Designing an antibody Fv against a Roseobacteraceae curlin

A tyrosine at the start of a strand, within reach of both antibody chains, was the landmark of this site on curlin from Roseobacteraceae (the sequence may be one domain of the protein). All structures and outcomes here came from a computational model and remain predictions, untested by experiment.

Target: MKFFLSTIAITALTAGTALAGNVSIVDQLGLGNAQGTFQGGDGNLSLTGQVGIANGSLTIQDGFGNTSGTAQIGVGNMSVTDQWGTGNVAGTLQVGTNGHYSETNQAGHGNVSLTVQSDAYTPAHP

Starting Fv: VH: EVQLQQSGAELVKPGSSVKISCKTSGDALTRRLKNWVKQSHGKSLEWIGNIHPYDDFTRYNQKFKGKATLTVDKSSSTAYIQLNSLTSEDSAVYYCARFPPNNVTNYEDRRSYWGQGTTLTVSS VL: DIVMTQSPASLSASVGDTVTITCRASEFIDNYLTWYQQKQGGSPQLLVYAASNLADAVPSRFSGSGSGTQFSLKINRLQPEDFGTYYCQHRDSAILAFGGGTKLEIK

Binder residues carry HC or LC for the heavy or light chain; unprefixed residues belong to the target. Numbering is sequential along each chain. A script chose the mutations, applying them to the best design so far, called the reference.

The tyrosine was Tyr101. At the start, CDR-L3 and CDR-H3 hydrogen-bonded along the stretch from Gly99 to Asn105. CDR-H2 rested on a hydrophobic patch of Phe38, Leu58, Ile60 and Met78, while CDR-H1 arginines paired with Asp62 and Asp82.

Relative to the reference, HC P101L, HC T105S and LC S93F made the Fv a much poorer predicted binder. HC Pro101 had rested against Glu103, HC Thr105 had hydrogen-bonded to the Asn105 backbone, and LC Ser93 had only grazed Asn98, Gly99 and Tyr101. The mutant could not be placed reliably on the target. Losing the proline may have loosened CDR-H3, or phenylalanine may have crowded CDR-L3.

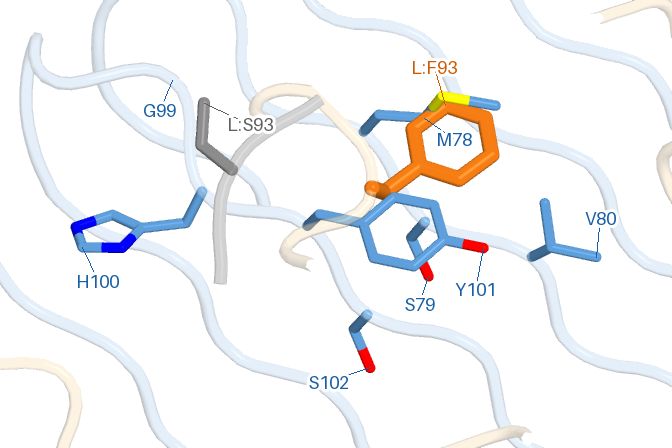
LC S93F, overlaid on the earlier pose near Gly99, His100 and Tyr101, with the old side chain gray, the new one orange and target residues blue. Each close-up shows one of several predicted models, with close polar atoms joined by dashes; the description keeps to bonds found in a majority of the models.

Next came HC Y54E, HC R59Y and LC D92N, and predicted affinity worsened sharply. HC Tyr54 had covered Phe38, Leu58 and Ile60, HC Arg59 had lain against Met78, and LC Asp92 had hydrogen-bonded to Gln117 and the Tyr101 backbone. No dependable pose emerged. A carboxylate on a hydrophobic patch was a plausible culprit, though it was not tested alone.

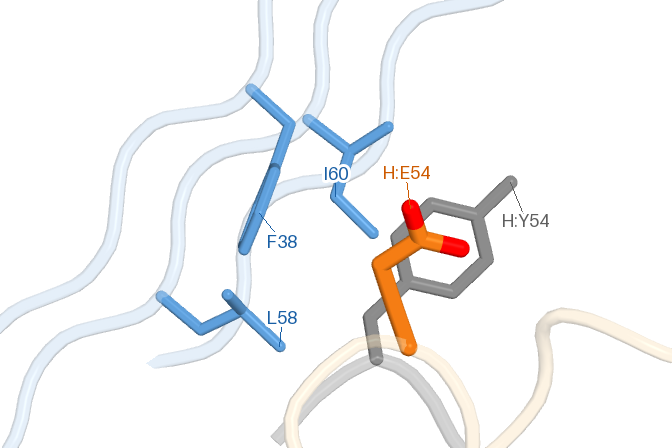
HC Y54E beside Phe38, Leu58 and Ile60.

Following HC F57Y, HC R98H and LC F28H, modelled affinity fell far below that of the reference. HC Phe57 had packed against Met78, while HC Arg98 had just brushed Glu103 and Asn105, and LC Phe28 had skimmed Tyr121. The mutant's placement was uncertain, and such sparse contacts did not explain so large a loss.

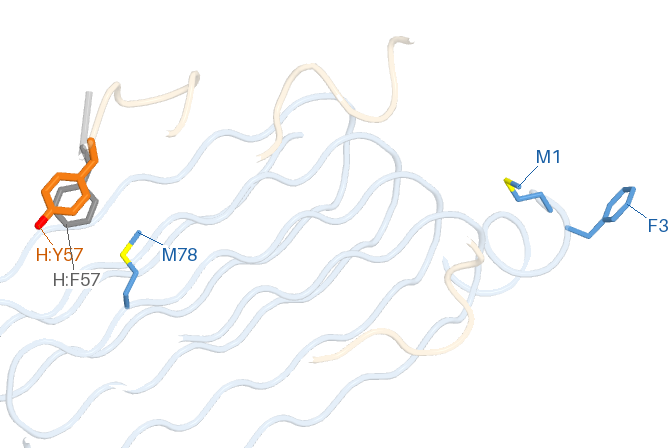
HC F57Y with Met1, Phe3 and Met78.

The effect of LC D92Y on predicted binding was roughly neutral. Tyrosine kept the backbone pairing with Tyr101, gave up the hydrogen bond to Gln117, packed against His100 and bonded to the Ser118 backbone. Nearby, HC Asn102 and HC Asn103 gained backbone pairing with Glu103 and Asn105 as other contacts lapsed. The gains and losses apparently cancelled, and the mutation was not kept.

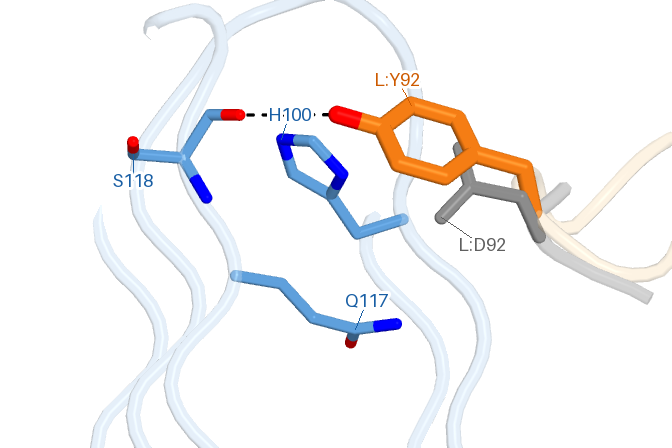
LC D92Y with His100, Gln117 and Ser118.

The computed outcome for HC R31P, HC T105V and LC R91K was a heavy loss. HC Arg31 had formed salt bridges with Asp62 and Asp82, HC Thr105 had bonded to the Asn105 backbone, and LC Arg91 had paired with Glu103. Proline removed a charge and valine a hydroxyl, whereas lysine stayed positive. Without a trustworthy pose, the blame could not be divided.

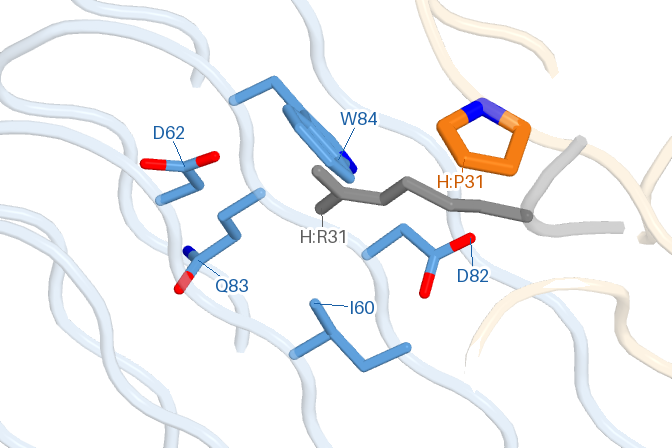
HC R31P near Asp62, Asp82 and Trp84.

LC A94V left the Fv an about equivalent binder in the model. Valine retained alanine's backbone hydrogen bond with Gly99 and added packing against Met78 and Tyr101. The small branched side chain fitted between these hydrophobic neighbors without a clear benefit, so the reference stood.

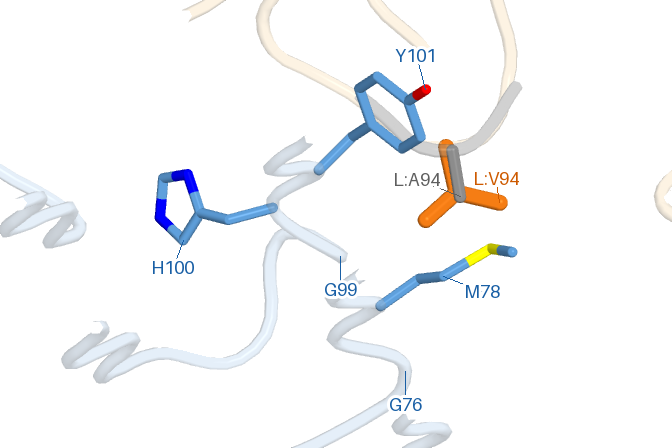
LC A94V among Met78, Gly99 and Tyr101.

With HC V104T, predicted affinity improved, and the mutant became the reference. Valine had made no persistent target contact, and threonine only grazed Asn105. HC Pro101 gained packing on Asn105, and HC Asn102 and HC Asn103 paired backbones with Glu103 and Asn105, while hydrogen bonds to Tyr101, Ser102 and Thr104 were lost. A polar side chain of similar shape may have suited this loop better. However, similar shifts had accompanied the neutral LC D92Y, so the contacts did not fully explain the gain.

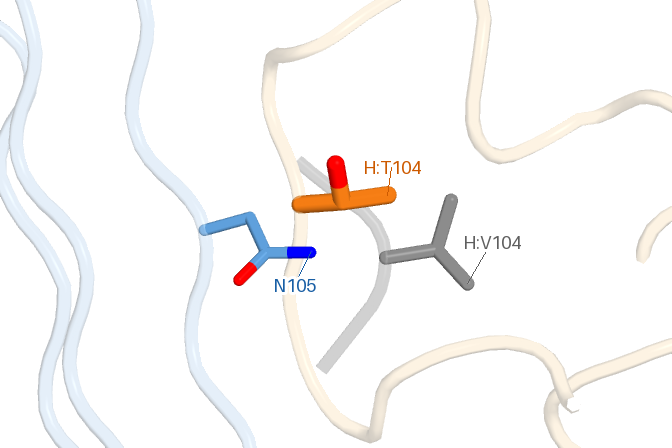
HC V104T next to Asn105.

After HC Y54R, HC F57L and HC R59L, expected affinity decreased steeply. HC Arg54 still met Phe38 and Ile60 but lost Leu58. HC Phe57 had by now spanned Gly56, Ser57, Leu58 and Met78, whereas leucine reached only Met78. HC Leu59 preserved its predecessor's Met78 contact, and HC Asn106 slipped off Ala107. Removing both aromatic rings probably left the hydrophobic patch poorly covered.

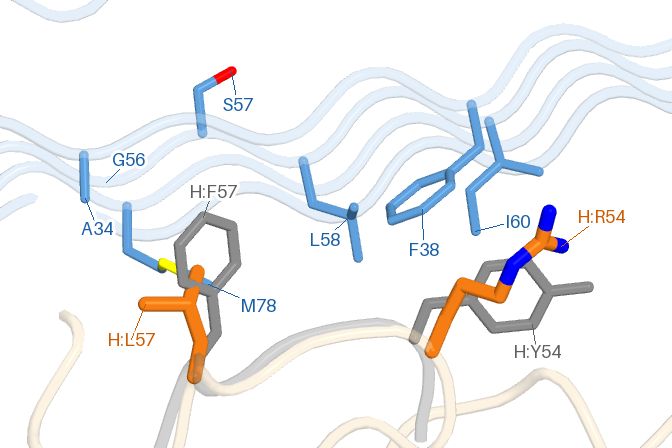
HC F57L and HC Y54R over Phe38, Leu58, Ile60 and Met78.

The combined effect of HC Y54L, LC D92Y and LC A94F on modelled binding was detrimental. HC Leu54 held Phe38 and Ile60 but fell short of Leu58. LC Tyr92 behaved as before, LC Phe94 kept the backbone bond to Gly99 and packed on it, and HC Arg59 gained contact with Tyr101. Since LC D92Y alone had been neutral, suspicion fell on the smaller HC residue 54 or the bulkier LC residue 94.

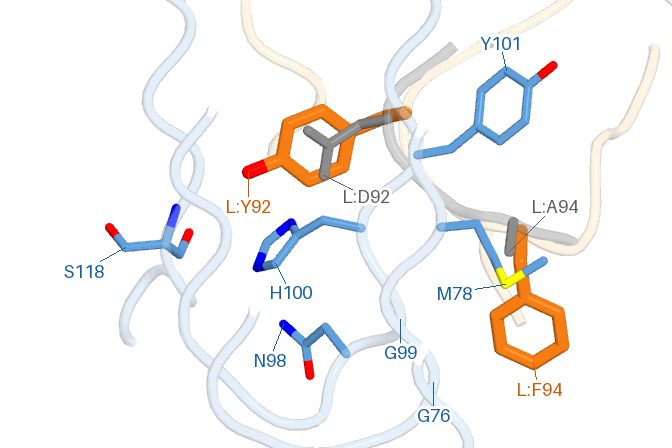
LC D92Y and LC A94F around Gly99, His100, Tyr101 and Ser118.

The predicted outcome for LC D92Y alone, now on the HC Thr104 background, was a wash. The ring packed against His100 and Gln117, the pairing with Tyr101 persisted, and the residue's backbone now bonded to Gln117. Tyrosine again seemed an even trade for aspartate, and the reference was unchanged.

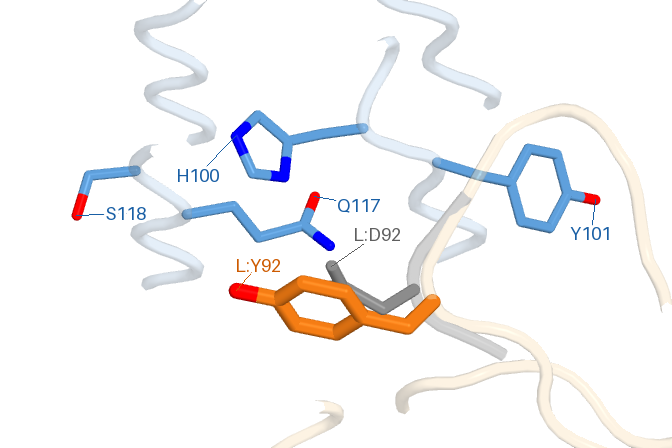
LC D92Y with His100, Tyr101, Gln117 and Ser118.

Together, HC N106D, LC R91Q and LC D92Y made the Fv a better predicted binder, and all were carried forward. LC Gln91 exchanged the Glu103 salt bridge for packing on Tyr101, and LC Tyr92 again lay against His100 and Gln117. HC Asp106 only brushed Asn105 and Ala107, where asparagine had packed on Ala107. HC Asn103 gained a bond to Ser113, while HC Asn102 lost contacts with Ser102 and Glu103. No mutation could be credited individually, but the LC Arg91 salt bridge was evidently dispensable in this combination.

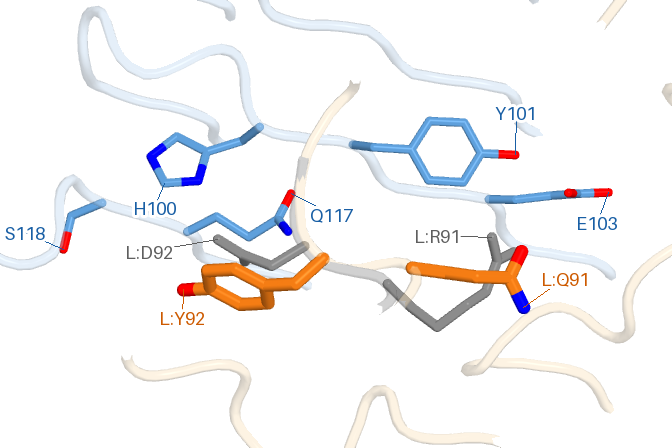
LC D92Y and LC R91Q near His100, Tyr101, Glu103 and Gln117.

HC R31L, HC Y54L and HC T58W followed, and computed affinity worsened greatly. In the reference, HC Arg31 paired with Asp62 and Asp82, HC Tyr54 packed on Phe38 and Ile60, and HC Thr58 hardly reached Met78. The model found no convincing arrangement for the mutant. Leucine could not supply the charge pairing, a likely cost, although the lost tyrosine or added tryptophan could also have contributed.

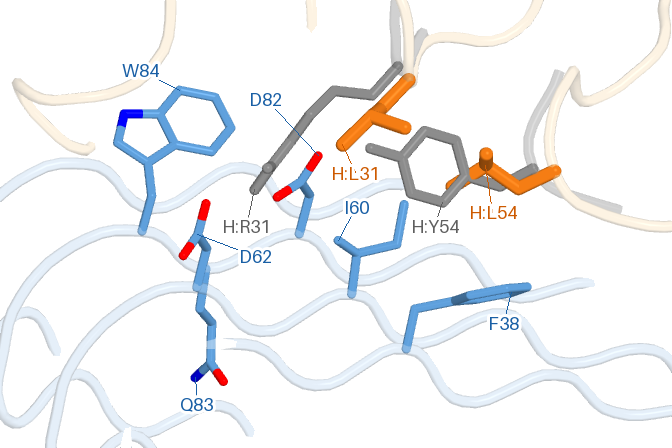
HC R31L and HC Y54L, overlaid on the earlier pose, with Phe38, Ile60, Asp62 and Asp82.

Following LC A94I, predicted affinity was essentially maintained. Isoleucine preserved the backbone bond with Gly99 and added packing on that residue, and HC Asn103 gained a hydrogen bond to Thr115. As with valine, extra bulk alone seemed to offer little, and the mutation was set aside.

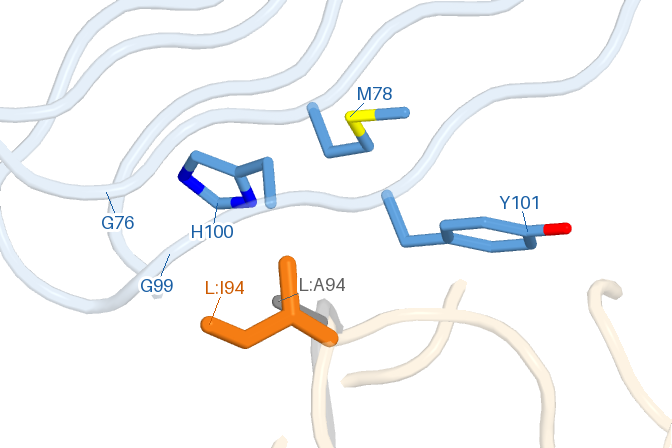
LC A94I beside Met78, Gly99 and Tyr101.

The effect of LC Q91N, LC A94I and LC I95P on predicted binding was strongly favorable, and this mutant became the reference. LC Asn91 stayed against Tyr101, and LC Ile94 now packed on Met78 and Tyr101 while still bonding to Gly99. Neither isoleucine nor proline at LC position 95 had lasting target contact. HC Leu33 gained packing on Met78 and Glu103, and HC Asn50 hydrogen-bonded to Tyr101, while HC Asn103 released Ser113. Since LC A94I alone had been neutral, the proline or the shorter amide may have reshaped CDR-L3, letting both chains close around Tyr101.

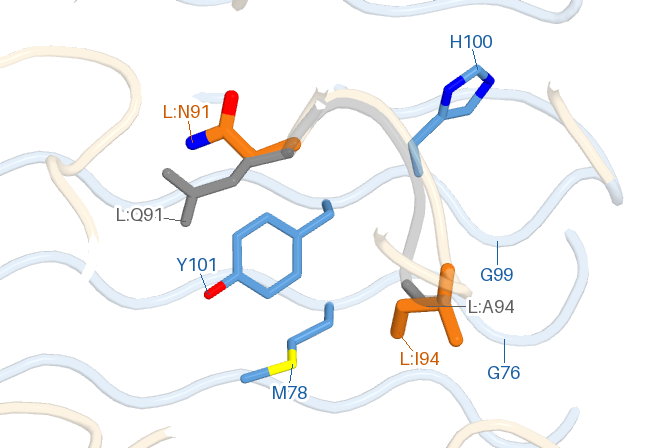
LC A94I and LC Q91N around Met78, Gly99 and Tyr101.

The modelled outcome for HC L33F, HC Y54L and HC F57W was a loss against that reference. HC Phe33 kept Met78 but swapped Glu103 for Val80, and HC Trp57 added Val80 to the contacts phenylalanine had made. HC Leu54 retained only Ile60, abandoning Phe38 and Leu58. Reaching Val80 apparently did not repay the uncovered patch, though the larger rings may have carried their own cost.

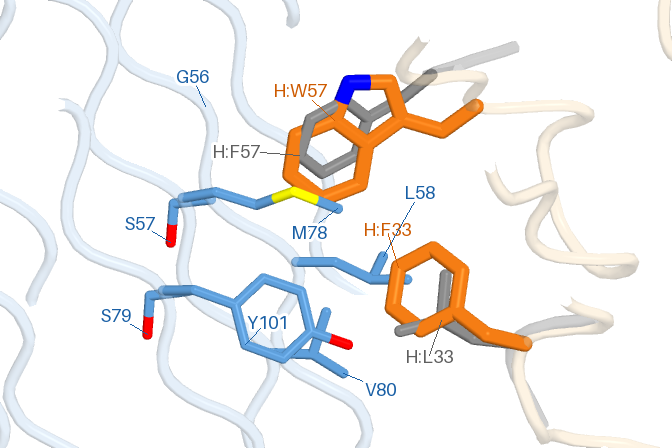
HC F57W and HC L33F near Leu58, Met78, Val80 and Tyr101.

Relative to the reference, LC I94V gave a roughly equivalent predicted binder and was not adopted. Valine lost the Met78 contact but kept the packing on Tyr101 and the backbone bond with Gly99. Isoleucine's longer reach therefore seemed to matter little.

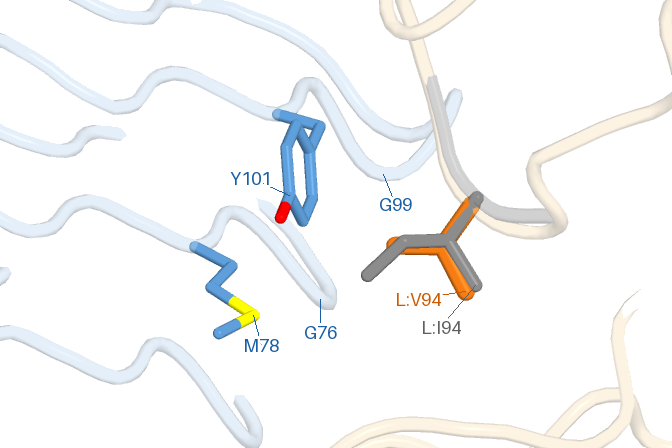
LC I94V with Met78, Gly99 and Tyr101.

The best design overall carried HC V104T and N106D with LC R91N, D92Y, A94I and I95P. It was predicted to bind far better than the starting Fv, with a confidently modelled interface.

Final Fv: VH: EVQLQQSGAELVKPGSSVKISCKTSGDALTRRLKNWVKQSHGKSLEWIGNIHPYDDFTRYNQKFKGKATLTVDKSSSTAYIQLNSLTSEDSAVYYCARFPPNNTTDYEDRRSYWGQGTTLTVSS VL: DIVMTQSPASLSASVGDTVTITCRASEFIDNYLTWYQQKQGGSPQLLVYAASNLADAVPSRFSGSGSGTQFSLKINRLQPEDFGTYYCQHNYSIPLAFGGGTKLEIK

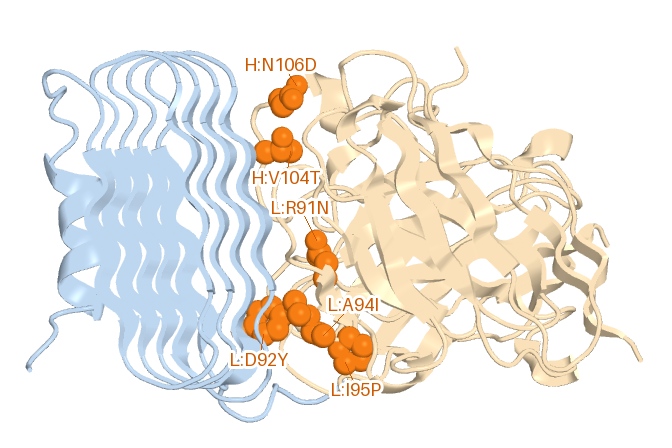
The whole final complex, with the target pale blue, the binder pale orange and side chains differing from the start as orange spheres.

The predictions favored a binder that enclosed Tyr101 and followed the adjoining backbone. LC Asn91, Ile94 and Leu96 packed on that ring, and HC Asn50 hydrogen-bonded to it. Main-chain bonds ran from LC residues 94 and 92 to Gly99 and Tyr101, and from HC Asn102, Asn103 and Thr105 to Glu103 and Asn105. LC position 92 accepted aspartate or tyrosine, and position 94 alanine, valine or isoleucine. Behind these contacts, the model preferred threonine at HC position 104 and, as a combination, a small amide at LC position 91 with proline at 95.

On the hydrophobic patch, the favored designs held aromatic rings, with HC Tyr54 over Phe38, Leu58 and Ile60, and HC Phe57 over Leu58 and Met78. Positive side chains met the acids, with HC Arg31 and Arg32 at the Asp62 and Asp82 pair and HC Arg98 at Glu103. The predictions argued against charged or smaller residues at HC position 54 and against removing HC Arg31, and gave reason for caution at HC Phe57 and Pro101. Every mutant altering those residues lost predicted affinity, although each also carried other mutations.